The target is a RES domain-containing protein from a Gammaproteobacteria bacterium. Its binding site is made largely of loops and helices, with a few strand residues, and mixes nonpolar patches with polar and charged groups.

Target sequence: MRVSRLAAAPFARSRKEAFSGQGGLQASARWHTAGRAVVYAAQSLSLAALEILVHLKQTNDLQPFRFFVAEIPEKFILMPPSYPARWQTEYRISRAFGDAWLKASERPVLRVPSLITPGEWNFLLNPLQRDFSLKWVIAGPSTYTFDHRLLEQS

The starting design is a 72-residue minibinder: MSRRERAIAEFEKYLSPDDLRDLRKLSDRSLEFLAAFLQREGFRFDGGGLTDAEKRARLADLFHHFVYLNFQ

Predicted complex (target, then binder):
């Protein structure tokens, strides 16, 4: 399964850095509480860009981004049949779900639903899980520039 | 006072307890990038014509923006 990671260039200088999970140590996100090595990726580069864009509205500082593509064997991807009630609106719930998966450390990748694009998927990668491999990364670092029309204030 | 301590001290007046907890998890390098980001966005702790309430709102917004863009 191919996934795309889009990351800020200062923190994505190499494949090792971009997939190190260092961002998860420093900050919480939807599916984890800070202090946990975890990497976020999307089912496509367009979804990854959209995930960033909903938070990138006002900027005098268009820091550069880099993207990576990983090909992950499906046997390493946990695909839960359902997700906890209210994960969309309560960070406590979605973070507890991801934190439990990180702690269990049973598979290196978790498939999770995208909040902003129903029916599409994001992926959490655990770089500390025994089956995780940087050899999955088949492209990047590659420069990604948001088209200026996406950043225009309406 | 260390460079890190000086950087964090200015945030303590304005950030919420939850955001301060997240700020304290940032590496020294991440704090340097945050400081540079705030400067480029024109935010100033020492005034810039903003009230304390406006600084709290603006800083929270910029901090969340920085964290989201750099650590997702």
């Amino acid at each position: 399964m191919r996934v795309s990671r889009l990351a800020a260039a200062p923190f994505a200088r190499s494949r090792k850095e971009a997939f190190s999970g260092q961002g998860g140590l420093q900050a919480s996100a939807r599916w984890h509480t800070a202090g946990r090595a975890v990497v976020y990726a999307a089912q496509s580069l367009s979804l990854a860009a959209l995930e960033i864009l909903v938070h990138l509205k006002q900027t005098n500082d268009l820091q550069p981004f880099r993207f990576f593509v990983a090909e992950i064997p499906e046997k390493f991807i946990l695909m839960p049949p359902s997700y906890p009630a209210r994960w969309q609106t309560e960070y406590r719930i979605s973070r507890a779900f991801g934190d439990a998966w990180l702690k269990a450390s049973e598979r290196p990748v978790l498939r999770v639903p995208s909040l902003i694009t129903p029916g599409e998927w994001n992926f959490l990668l655990n770089p500390l899980q025994r089956d995780f491999s940087l050899k999955w990364v088949i492209a990047g670092p590659s420069t990604y520039t948001f088209d200026h029309r996406l950043l225009e204030q309406s | 006072m260390s460079r890190r301590e000086r950087a964090i001290a200015e945030f303590e007046k304005y950030l919420s307890p939850d955001d301060l907890r997240d700020l304290r998890k940032l590496s020294d390098r991440s704090l340097e990038f945050l400081a540079a980001f705030l400067q480029r966005e024109g935010f100033r702790f020492d005034g810039g014509g903003l009230t304390d309430a406006e600084k709290r709102a603006r800083l929270a917004d910029l901090f969340h923006h920085f964290v989201y863009l750099n650590f997702q």

All structures and binding outcomes here are computed, not measured in a laboratory. Each step edits the parent, meaning the best design so far, and is compared with it. Edits carry forward only when the variant improves on the parent.

What do S30N in binder helix 3 and Y68I in helix 4 do together?

Prediction: With S30N and Y68I, the design is much less likely to bind, by the model. In the parent, S30 hydrogen-bonds to target Q26 and Y68 rests against target H55. The variant cannot be placed reliably on the target, and neither edit can be blamed alone.

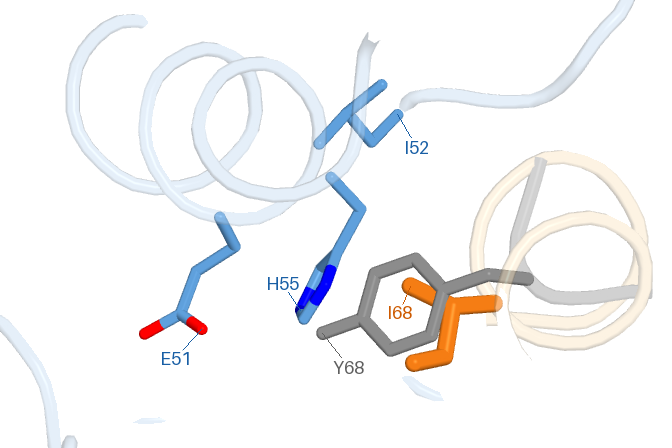
Y68I beside target E51, I52 and H55, with the old side chain gray, the new one orange and target residues blue. Each close-up shows one of several predicted models, with close polar atoms joined by dashes; the text goes by what most predictions agree on, which may be fewer bonds.

What if S30Q is paired with F71S in helix 4?

Prediction: S30Q and F71S make modelled binding far less likely. The parent's F71 ring lies against target F11, G23, Q26 and A27. A small, polar serine probably cannot cover that surface, while glutamine may be too long to preserve the hydrogen bond of S30. No dependable complex emerges to check either idea.

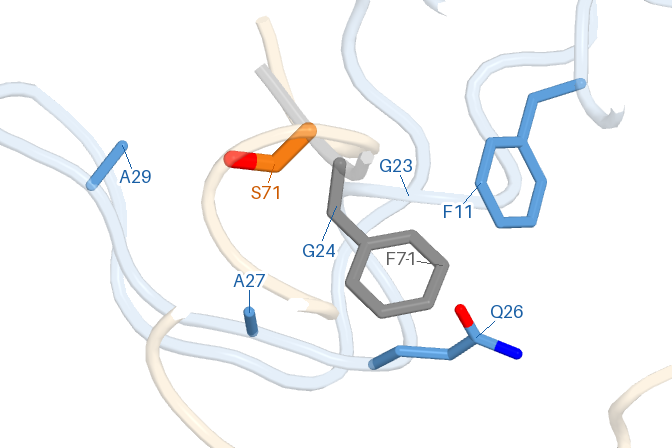
F71S among target F11, G23, Q26 and A27.

How does the design respond to H65R and L69I, both in helix 4?

Prediction: The model rates the H65R and L69I variant more likely to bind, and it becomes the parent. H65 only grazes the target, whereas R65 forms a salt bridge with target D61 and lies along target K57, despite their shared charge. I69 keeps leucine's contact with target L56 and adds target F65. Either gain could outweigh the hydrogen bonds that binder E41 loses to the target backbone.

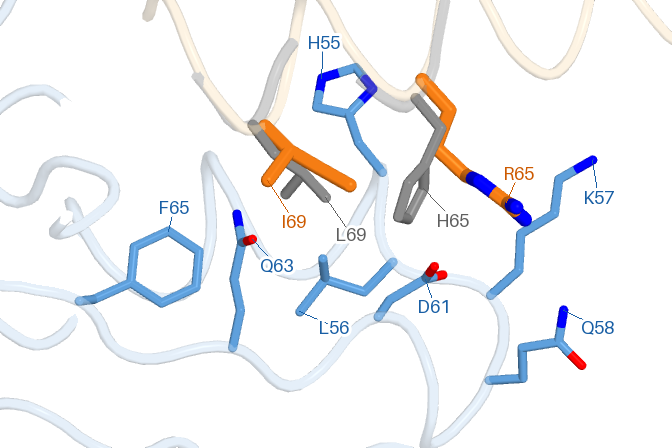
H65R and L69I near target L56, K57, D61 and F65.

What follows from N70G and F71L at the end of helix 4?

Prediction: Binding is much less likely with N70G and F71L, by the model. The parent's N70 touches target F11 and hydrogen-bonds to target Q63. Glycine removes that side chain and may loosen the helix, but with no reliable placement and the neighbouring ring also replaced, the cause stays open.

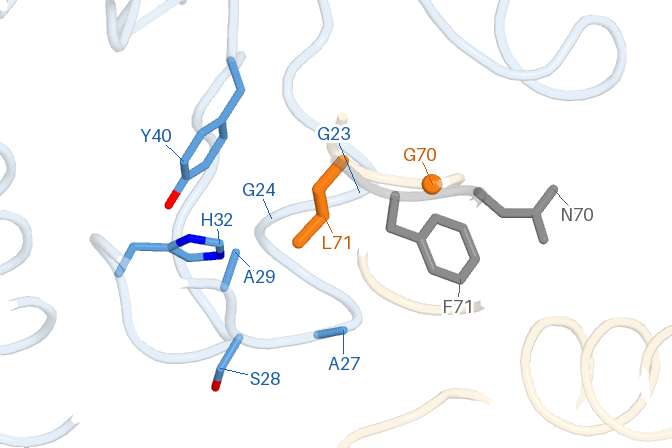
N70G and F71L with target G23, A27, S28 and Y40.

What does L26F do in the loop between binder helices 2 and 3?

Prediction: L26F makes the design far more likely to bind, by the model, and is carried forward. Both side chains contact target Q26. The new contacts appear at binder D22, which now meets target A27 and hydrogen-bonds to the backbone and side chain of target S28. The larger ring may help seat this stretch of the binder.

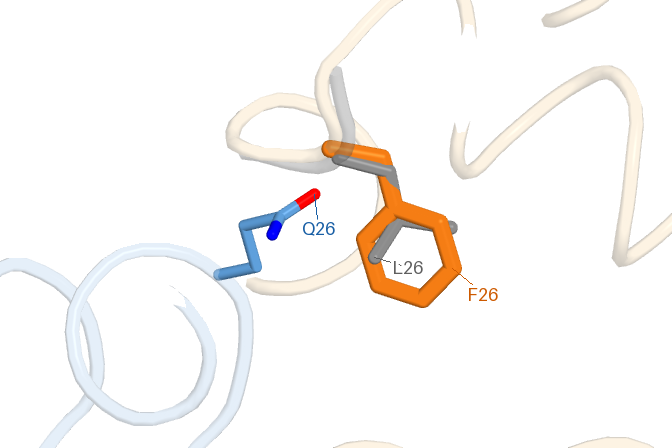
L26F next to target Q26.

And S27T, in the same loop?

Prediction: S27T raises the modelled likelihood of binding and joins the parent. Threonine keeps the backbone hydrogen bond to target Q26 but loses the one from serine's side chain, so the contacts do not explain the gain.

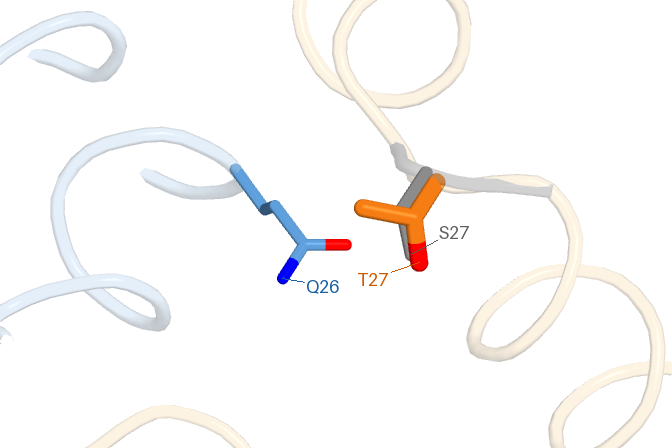
S27T next to target Q26.

What happens when D22G, in helix 2, accompanies F71L?

Prediction: D22G with F71L is less likely to bind, by the model. Glycine gives up the hydrogen bonds to target S28, and leucine retains only target F11 from the ring's contacts. Binder K25 also loses contacts, and binder D61 loses its salt bridge to target K57. Gains elsewhere apparently do not compensate.

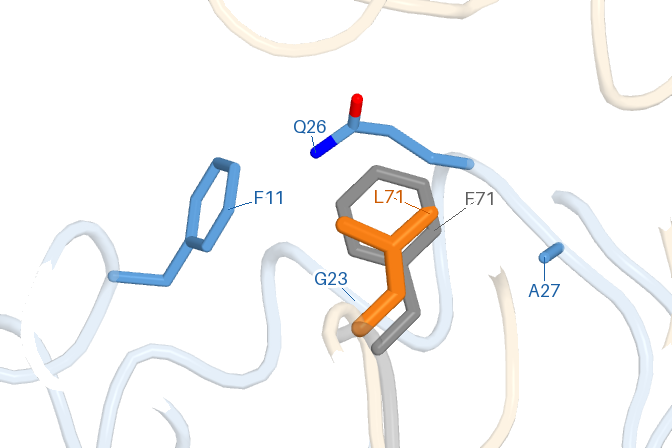
F71L with target F11, G23, Q26 and A27.

How does D22Y fare on its own?

Prediction: The model finds D22Y much less likely to bind. Tyrosine leans against target S28 and A34 but makes neither of aspartate's hydrogen bonds to S28. This suggests that bulk is a poor substitute for polar pairing here.

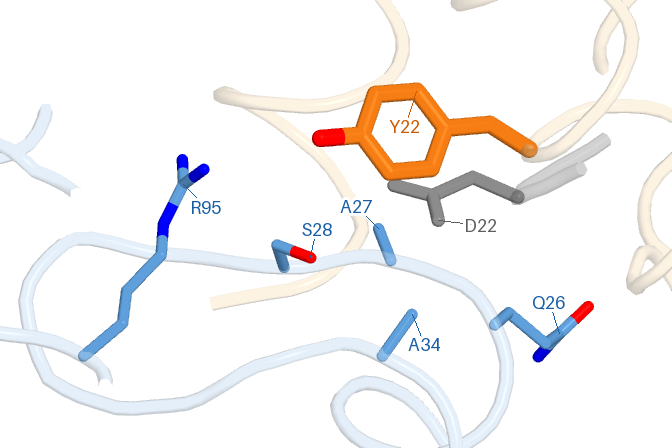
D22Y near target A27, S28 and A34.

What about D22R with E41W in helix 3?

Prediction: D22R and E41W leave the design far less likely to bind, by the model. R22 loses the bonds to target S28 and brings a positive charge near target R95. W41 replaces a like-charge approach to target D61 with contacts to target Q58, N60 and D61. Position 22 seems the likelier cause, though the edits are not separated.

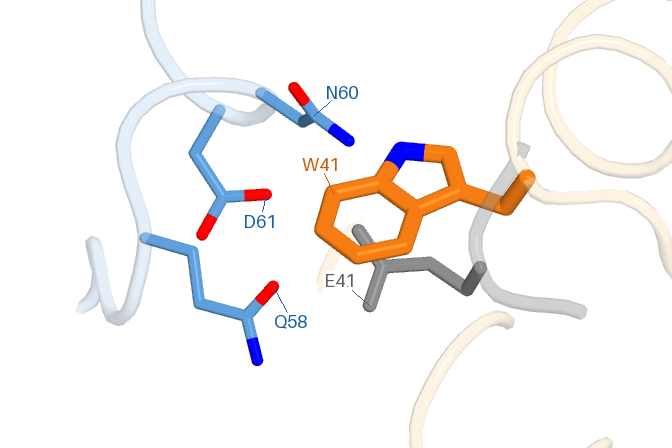
E41W beside target Q58, N60 and D61.

What is the effect of swapping one ring for another with F71H?

Prediction: F71H lowers the modelled likelihood of binding. Histidine still meets target G23, Q26 and A27 but loses target F11, whose ring probably prefers a nonpolar partner.

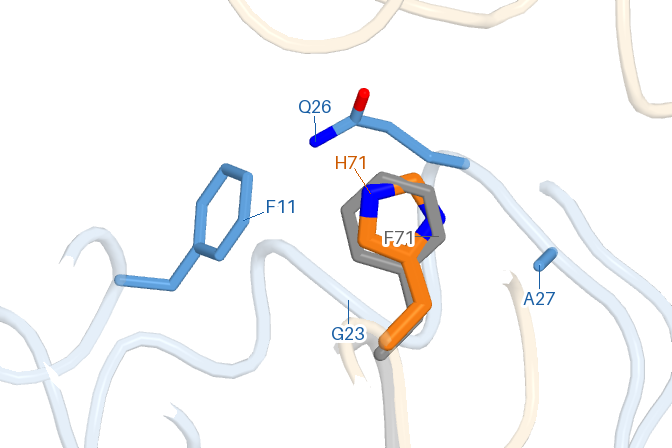
F71H with target F11, G23, Q26 and A27.

How do Y68R and F71L work together?

Prediction: With Y68R and F71L the design is more likely to bind, by the model, and both edits are kept. R68 stays against target H55 and hydrogen-bonds to it, replacing tyrosine's bond to target Y91. L71 contacts target F11 and Q26. Neither edit earns the credit alone, but leucine's acceptability here suggests that the glycines contributed to the earlier F71L losses.

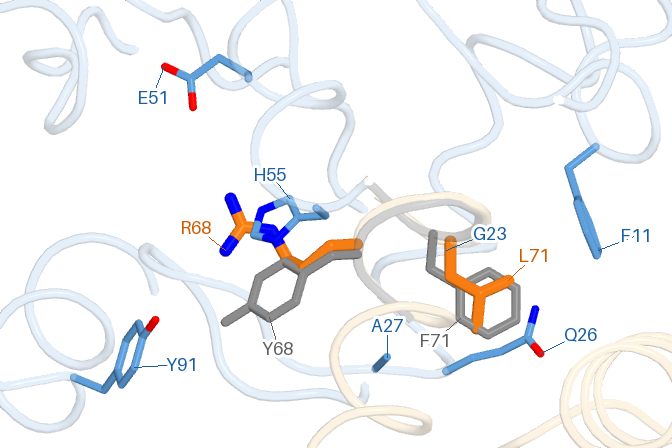
Y68R and F71L with target F11, Q26, H55 and Y91.

What does R68K change?

Prediction: R68K is about as likely to bind as the parent, by the model, so the parent stays. Lysine keeps the contact with target H55 without the hydrogen bond, which therefore seems dispensable.

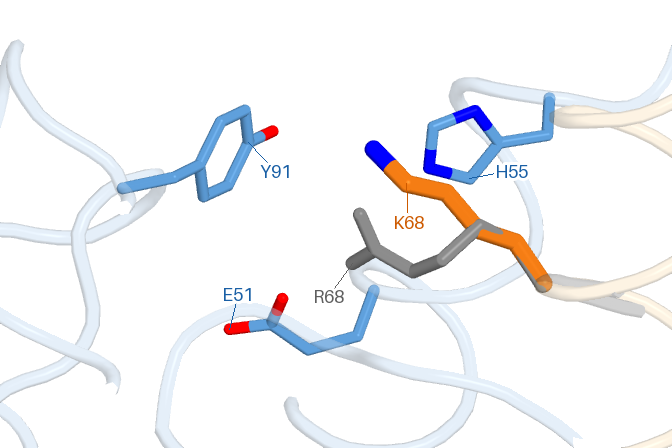
R68K near target E51, H55 and Y91.

How does K25H in helix 2 compare?

Prediction: K25H leaves the modelled likelihood of binding essentially unchanged. Histidine still touches target Q26 and A34, and losing target G35 appears to cost little.

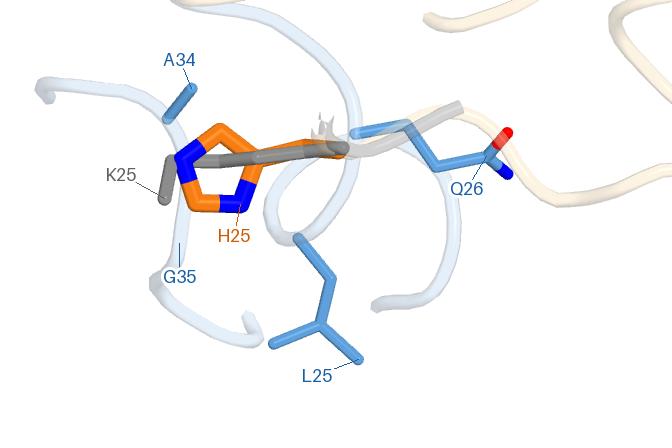
K25H beside target Q26, A34 and G35.

What comes of R65E together with L71K?

Prediction: By the model, R65E and L71K make binding much less likely. The binder sits differently, with E65 making no stable contact and K71 only brushing target K103. The parent's contacts from these positions to target K57, F11 and Q26 are gone. A charge may be unwelcome beside target F11, although R65E could also contribute.

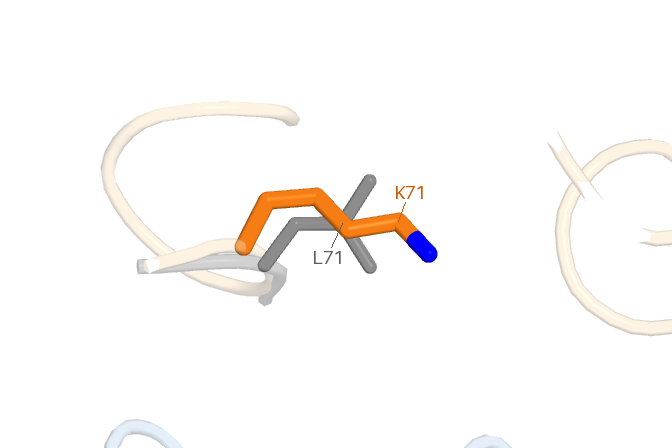
L71K, with the parent laid onto the variant's placement and no target residue close enough to draw.

What if D22Q is combined with R68T?

Prediction: The model rates D22Q with R68T about level with the parent. Q22 retains the contact with target A27 and the hydrogen bond to the target S28 backbone, while T68 still touches target H55. That backbone bond may be what matters at position 22, since glycine, tyrosine and arginine all lack it.

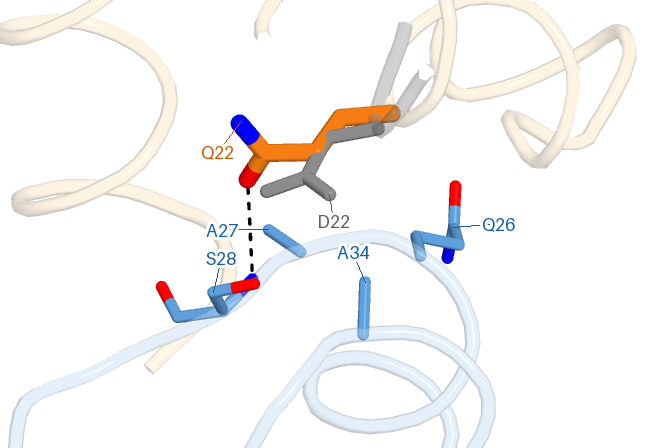
D22Q near target A27, S28 and A34.

How does helix 4 respond to L71P?

Prediction: L71P is far less likely to bind, by the model, and yields no trustworthy complex. Proline lacks the backbone hydrogen that a helix uses, and it may both distort the helix end and fall short of target F11 and Q26, which leucine reaches.

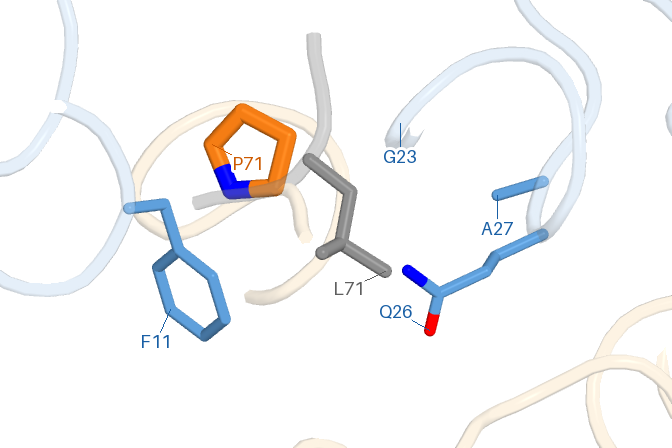
L71P laid onto the parent's placement, with target F11, G23, Q26 and A27.

What do R65Q and R68H do as a pair?

Prediction: R65Q and R68H make little difference to modelled binding and are not kept. Q65 trades contact with target K57 for a hydrogen bond to target Q58, H68 stays against target H55, and binder E41 gains a hydrogen bond to target T59. Neither edited position seems to require arginine.

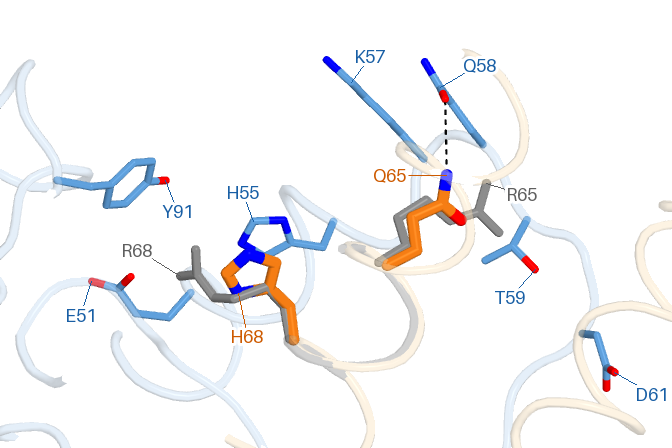
R65Q and R68H with target H55, K57, Q58 and T59.

The best design overall carries L26F, S27T, H65R, Y68R, L69I and F71L. By the model, it is far more likely to bind than the start, and its interface is predicted with confidence.

Final sequence: MSRRERAIAEFEKYLSPDDLRDLRKFTDRSLEFLAAFLQREGFRFDGGGLTDAEKRARLADLFHRFVRINLQ

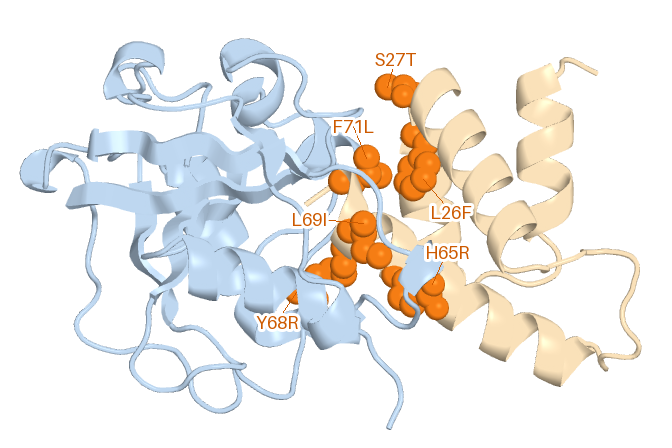
The whole final complex, with the target pale blue, the binder pale orange and side chains that differ from the start as orange spheres.

The predictions favor a binder that engages the target around Q26 to S28, at F11, and along H55 to K57. For the first patch, they favor a side chain at binder position 22 that hydrogen-bonds to the target S28 backbone, such as aspartate or glutamine, with phenylalanine at 26 and threonine at 27. Position 25 accepts lysine or histidine.

Target F11 is best served by a nonpolar residue at binder position 71, leucine or phenylalanine. Binder S30 and N70 hydrogen-bond to the target and seem worth keeping, though each is edited only alongside another position. Near target H55 to K57, binder R65 and I69 are favored as a pair, with glutamine also tolerated at 65. Position 68 accepts several side chains that stay in contact with target H55.

The predictions disfavor tyrosine at binder position 22 and histidine or proline at 71. On the weaker evidence of paired edits, they also argue against glycine or arginine at 22, glutamate at 65, glycine at 70, and serine or lysine at 71.